Side-chain replacements in a nanobody against a GIY-YIG domain-containing protein

The target was a GIY-YIG domain-containing protein: MGERAASHPNGCRVGLLMYYAYLLLCADGSLYAGYTDELLKRLSNHNAGHGAKYTKGRLPVSLVYWEAFETKSQAMRRECAIKKLKRAEKLALIREKEADN

The starting nanobody, numbered sequentially rather than by an antibody scheme: QVQLQESGGGLVQPGGSLRLSCAASGFTLSRDFMSWVRQAPGEGREWVSSILGRRGFTYYADSVKGRFTIARDNVKNTLYLLMDSLKSDDTAVYYCARALRIEDDYGWSWGQGTQVTVSS

Co-folded model of the target and the binder:
Amino acid sequence: MGERAASHPNGCRVGLLMYYAYLLLCADGSLYAGYTDELLKRLSNHNAGHGAKYTKGRLPVSLVYWEAFETKSQAMRRECAIKKLKRAEKLALIREKEADN
Amino acid sequence: QVQLQESGGGLVQPGGSLRLSCAASGFTLSRDFMSWVRQAPGEGREWVSSILGRRGFTYYADSVKGRFTIARDNVKNTLYLLMDSLKSDDTAVYYCARALRIEDDYGWSWGQGTQVTVSS
């Protein structure tokens, strides 16, 4: 398993296998919500036109928000919750993430 | 009011290197999501690379991975694309694109592009 290559002598545990709920900013300004277990690979697939029908017509896309979870179910539930948010609420999430960095 | 200006394009031989720059003016943003996108003659736009957020996570299209490096200098408000081992397939106009916060929303800002030509 290539994921175990990230083991560090003093810190890394099996929790390196994470699931993500995320938002993309599309070229037309729309926001797309998704989930994945390989965030950067998923982004590359979106931008290559192999991610989703919605984003294929709205390239390029930029990752503007993500949250990591230990389980797929947690990430899927968060994605569903994010999809129900109004645009202003999605933008508030993005601003909050930028401030925490 | 945001302006993006690419530079550093030119004619190079296969295997050569170039460094593209994208200077931003009009406001200071250390939290922008920035990308390079290219367009070859007669083709659609192709995403090349992005750098994300304040921490500067980078990711690349498969076609350039290992050869191109994206970097950002937040002090100079400038985005770079270091291109090594250039191939004829890399010939394109290269655009800098930024997802910028504008008041209560986000928008895209694009540069005018810089031509990269790889030919022997």

All structures here were modeled, and every effect on binding is a prediction rather than a measurement.

Trial 1 changed W to S at position 108, in the binder's CDR3, and was predicted to diminish binding greatly. The tryptophan had rested against target L25, C26, A27 and S62 and hydrogen-bonded to the C26 backbone. With serine, no reliable complex emerged, probably because so small a side chain could not cover the same surface.

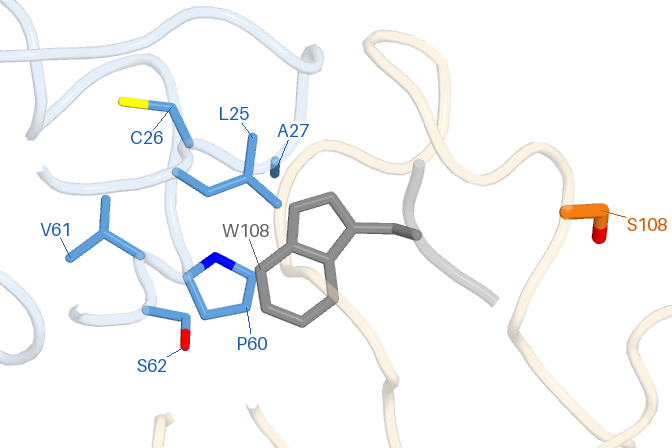
W to S at position 108, overlaid on the starting pose, with the old side chain gray, the new one orange and target L25, C26, A27, P60, V61 and S62 blue. In every panel, a dashed line is a polar contact in that particular model; the text goes by what most predictions agree on, which may be fewer bonds.

In trial 2, L to G at CDR3 position 100 was computed to be highly favorable. The leucine had made no consistent contact, and the glycine only grazed target L25, but the binder settled differently. Binder F33 traded target V64 for L43 and S62, while binder Y106 reached target R95. Removing bulk or freeing the loop's backbone may have allowed this fit. The variant became the parent, the design on which further replacements were made.

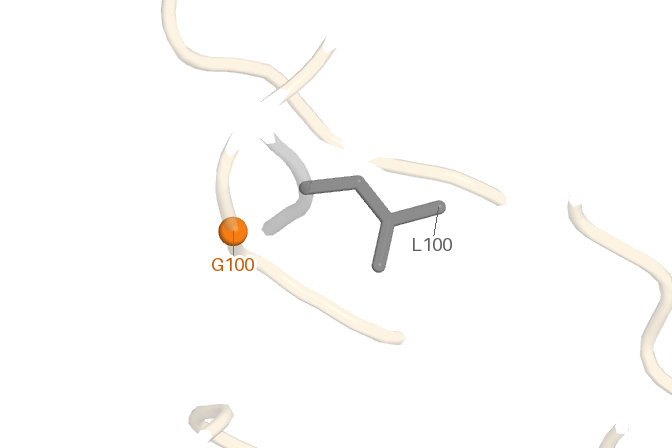
L to G at binder position 100, with no target residue near enough to show.

Trial 3 paired A to L at position 99 with W to Y at position 108, both in CDR3, and was predicted to diminish binding sharply. In the parent, A99 lightly touched target L25 and S62. Binder W108 hydrogen-bonded to the backbones of target L25 and C26 and lay against L25, A27, P60, V61 and S62. The variant could not be placed with confidence. Crowding by leucine, the smaller ring of tyrosine, or both could have been responsible.

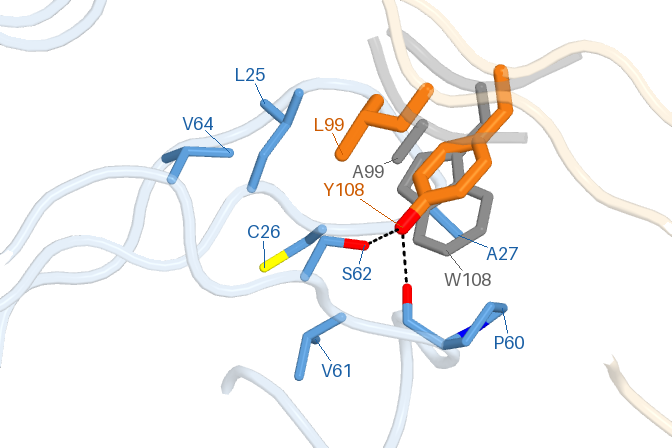
A to L at position 99 and W to Y at position 108, near target L25, A27, P60, S62 and V64.

The replacement in trial 4, R to Y at CDR3 position 101, was computed to be unfavorable. The arginine had lain against target R95 despite their shared positive charge. Tyrosine removed that repulsion, hydrogen-bonded to target R95 and the L91 backbone, and touched E98. However, binder Y106 lost its packing against target R95 and E98, and binder F33 left target L43. These losses may have outweighed the gains.

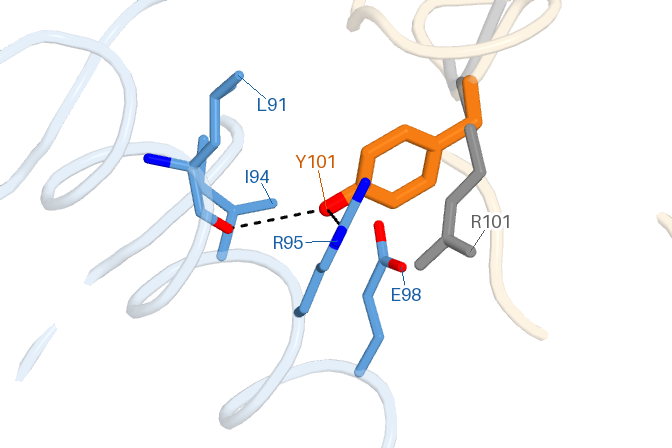
R to Y at position 101, beside target L91, I94, R95 and E98.

Trial 5 combined G to V at position 107 with W to G at position 108, a CDR3 pair predicted to diminish binding severely. Binder G107 had only brushed target L25, whereas W108 had spanned the surface from target L25 to the neighboring V61 and S62. No dependable pose remained. Losing the indole ring was a plausible cause, given trial 1, though the valine's effect was not separated.

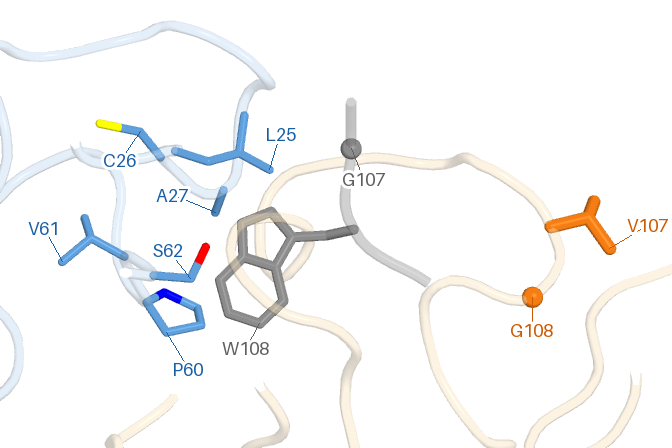
G to V at position 107 and W to G at position 108, overlaid on the parent's pose near target L25, C26, A27 and P60.

For trial 6, D to L at CDR3 position 104 accompanied W to S at position 108, and the result was computed to be very unfavorable. Binder D104 had hydrogen-bonded to target R95 through its backbone, which leucine could in principle also do. The model gave no trustworthy arrangement, and suspicion fell mainly on the serine, which had been damaging alone.

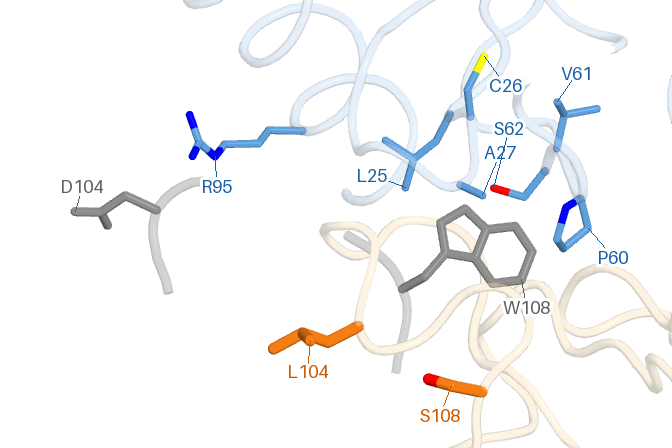
D to L at position 104 and W to S at position 108, overlaid on the parent's pose near target L25, C26, P60, S62 and R95.

Trial 7 changed Y to F at position 59 in CDR2 and Y to K at position 106 in CDR3. Together they were predicted to diminish binding greatly. Binder Y59 had touched target L43 and S44 and hydrogen-bonded to N47, whereas phenylalanine, lacking the hydroxyl, lay against L40 and L43. Binder Y106 had nestled among target L25, L91, I94, R95 and E98, hydrogen-bonding to E98, but lysine merely skimmed G29. Taking a ring from that largely hydrophobic patch was probably the larger cost, although neither replacement was tested alone.

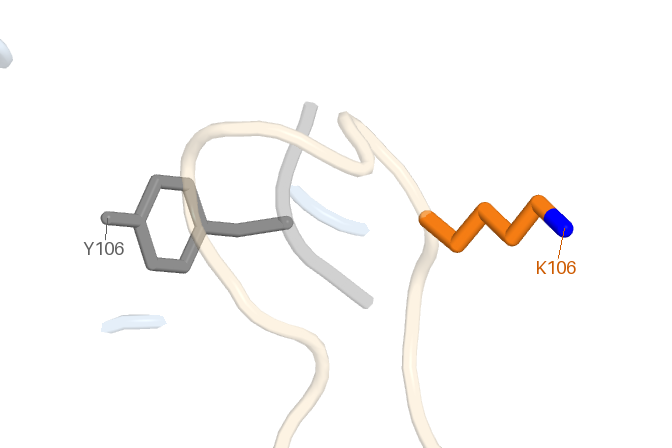
Y to K at position 106, with the parent overlaid on the new pose and no target residue near enough to show.

In trial 8, A to N at position 99 and G to I at position 107 were computed to be strongly unfavorable. Both small CDR3 residues had sat at the edge of target L25, and with larger ones the binder found no convincing placement. There may have been little spare room at one or both sites.

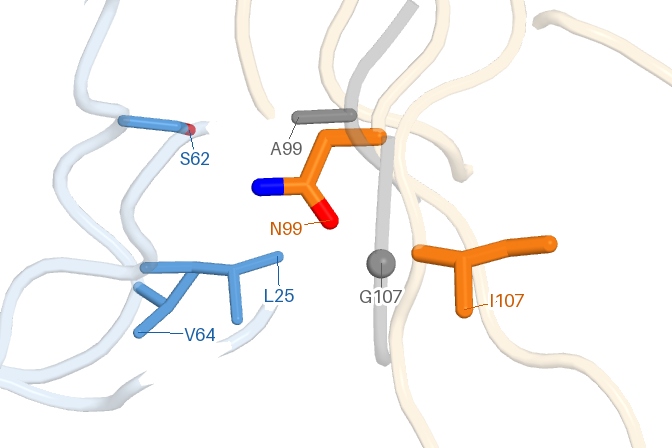
A to N at position 99 and G to I at position 107, near target L25, S62 and V64.

Trial 9 introduced G to N at position 100 and R to E at position 101, and was predicted to diminish binding markedly. Glutamate might have been expected to suit target R95 better than arginine did, but no reliable complex formed to show such a pairing. Restoring a side chain at binder position 100, beside target L25, may have undone the fit gained in trial 2.

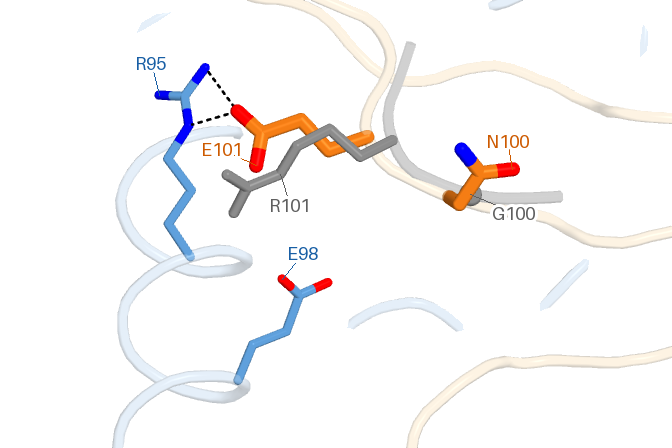
G to N at position 100 and R to E at position 101, with target R95 and E98.

Trial 10 changed F to N at position 33 in CDR1 and Y to W at position 59, and was predicted to boost binding. Where phenylalanine had leaned on target L43 and S62, asparagine hydrogen-bonded to S62 and the L63 backbone. A short amide seemed well suited to the polar groups of this strand. The tryptophan kept contact with target L43 and added L40, giving up S44 and the bond to N47. Both replacements entered the parent, their separate contributions unknown.

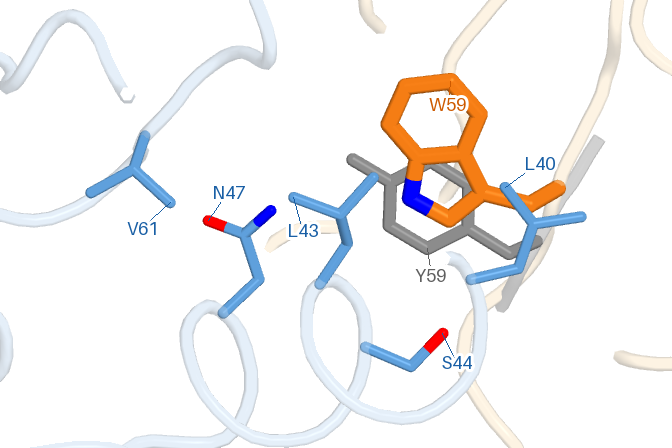
Y to W at position 59, with target L40, L43, S44, N47 and V61.

In trial 11, R to D at CDR2 position 54 together with W to Y at position 108 was computed to be unfavorable. The arginine had touched target N101 and hydrogen-bonded to its backbone, while aspartate made no lasting contact. Tyrosine covered much of the tryptophan's site and hydrogen-bonded to target L25, P60 and S62, but lost V61 and the bond to C26. Binder N33 also lost its bond to target S62, perhaps through competition with the tyrosine.

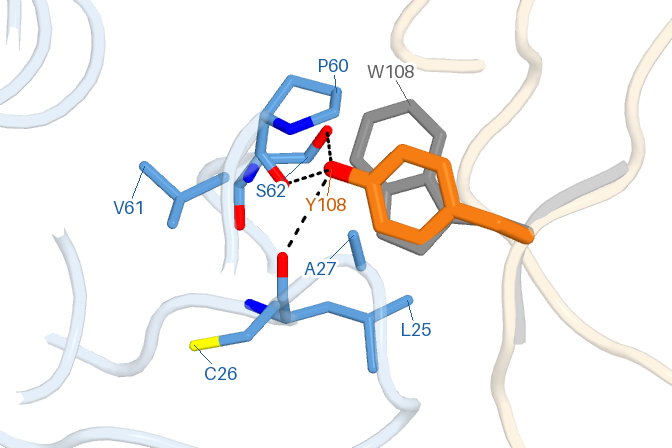
W to Y at position 108, among target L25, C26, A27, P60, V61 and S62.

The replacements of trial 12, W to S at position 59 and W to L at position 108, were predicted to diminish binding steeply. Serine gave up target L40 and L43 and scarcely reached S44. Leucine retained only target A27 and P60, and its side chain could donate no hydrogen bond. Binder Y106 also slipped off target L25. Hydrophobicity alone appeared insufficient at position 108, though the serine may have shared the blame.

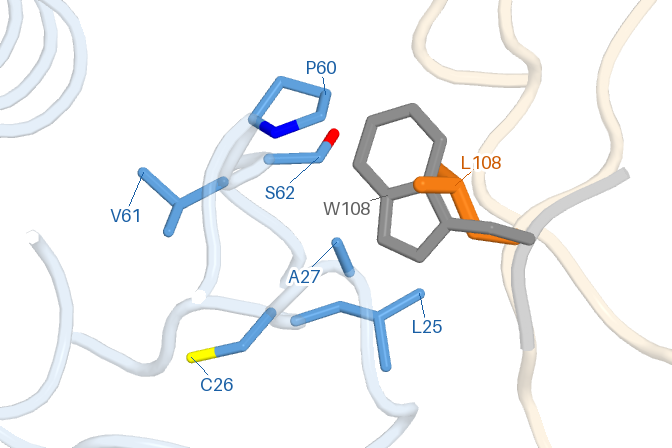
W to L at position 108, among target L25, C26, A27, P60, V61 and S62.

Trial 13 joined R to D at position 54 with W to Y at position 59 and was computed to be favorable, so both were carried forward. Aspartate made only glancing contact with target N101, and tyrosine rested on target L43 and S44 instead of L40 and L43. These contacts did not explain the gain. The presence of the same aspartate did suggest that the setback in trial 11 came from position 108.

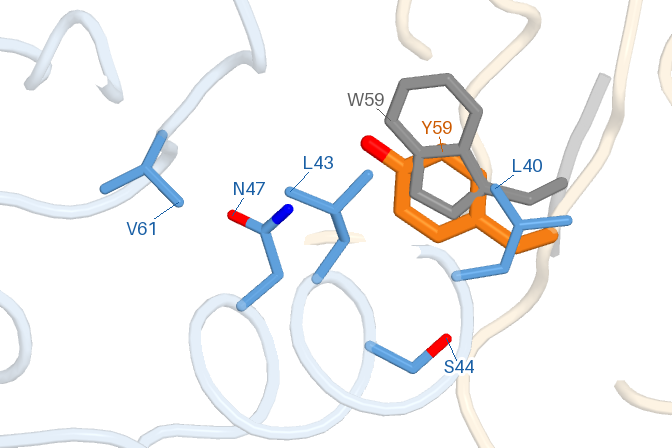
W to Y at position 59, with target L40, L43, S44, N47 and V61.

In trial 14, N to Q at position 33 was predicted to diminish binding greatly. The longer amide lost the hydrogen bonds to target S62 and L63, bonding instead to the V61 backbone while still touching S62. Farther away, binder D105 lost its salt bridge to target R87, and binder E103 approached the like-charged target E98. The extra methylene apparently disturbed the fit well beyond CDR1.

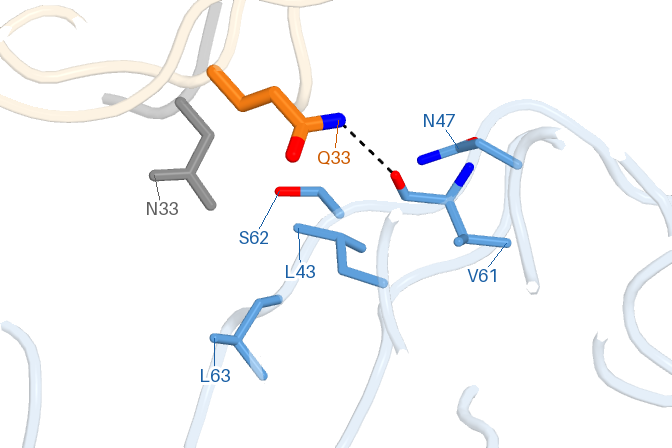
N to Q at position 33, near target L43, N47, V61, S62 and L63.

Trial 15, Y to T at position 59, was computed to be roughly neutral, and the parent was kept. Threonine touched target L40 in place of L43 and S44, while binder L52 picked up target L43. That compensation may explain why the ring was dispensable.

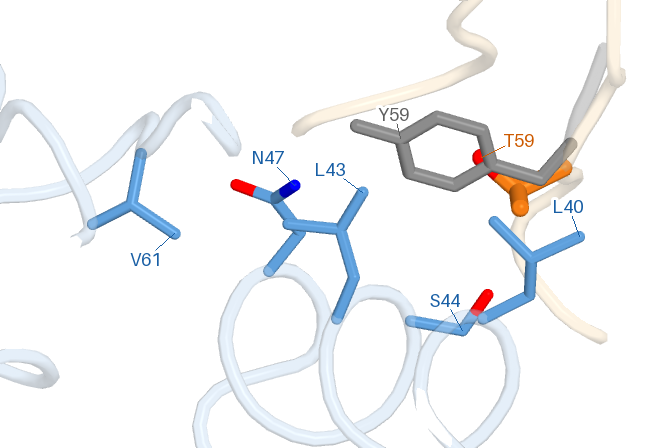
Y to T at position 59, with target L40, L43, S44, N47 and V61.

Trial 16 combined N to F at position 33 with G to T at position 107 and was computed to be highly unfavorable. Phenylalanine exchanged the hydrogen bonds to target S62 and L63 for packing against L43 and S62. Threonine, like glycine, only grazed target L25. The lost bonds probably mattered, but earlier parents had tolerated F33, so strain in CDR3 from the threonine may have contributed.

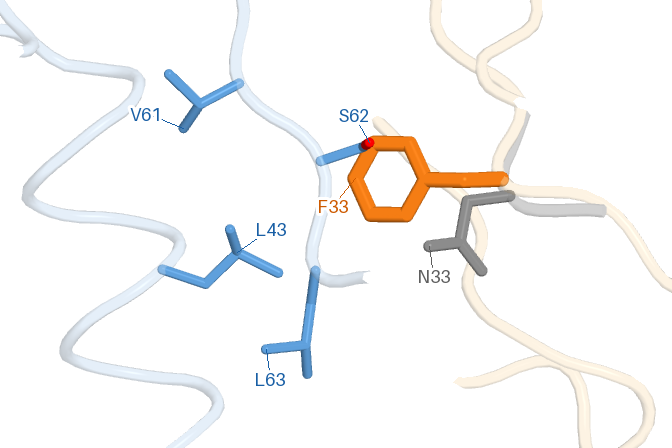
N to F at position 33, near target L43, V61, S62 and L63.

The best design overall came from trial 13 and was predicted to bind far better than the start. It carried F to N at position 33, R to D at position 54 and L to G at position 100.

Its sequence was: QVQLQESGGGLVQPGGSLRLSCAASGFTLSRDNMSWVRQAPGEGREWVSSILGDRGFTYYADSVKGRFTIARDNVKNTLYLLMDSLKSDDTAVYYCARAGRIEDDYGWSWGQGTQVTVSS

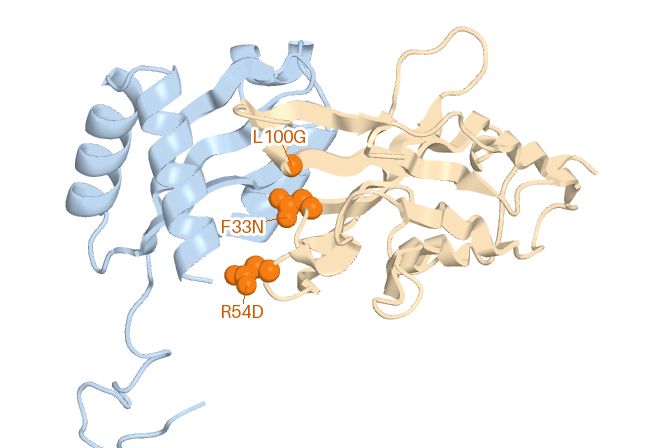
The whole final complex, with the target pale blue, the binder pale orange and side chains that differ from the start as orange spheres.

For this target, the predictions favored a binder anchored by aromatic residues in CDR3. Binder W108 supplied a broad ring and hydrogen bonds to the target backbone at L25 and C26, while binder Y106 covered the patch around target L91 and I94 and bonded to E98. They also favored glycine at binder position 100 and the short amide of asparagine at position 33, facing target S62 and L63. Binder D105 paired with target R87, and the framework added support, with V37 and W110 on target P60 and W47 on target S44 and N47. Position 59 accepted tyrosine or threonine, and aspartate at 54 had no clear contact role.

The predictions argued against replacing W108, lengthening N33 to glutamine, or putting tyrosine at 101, where new contacts came with losses nearby. On the weaker evidence of paired replacements, they also disfavored lysine at 106 and larger side chains at 99 and 107.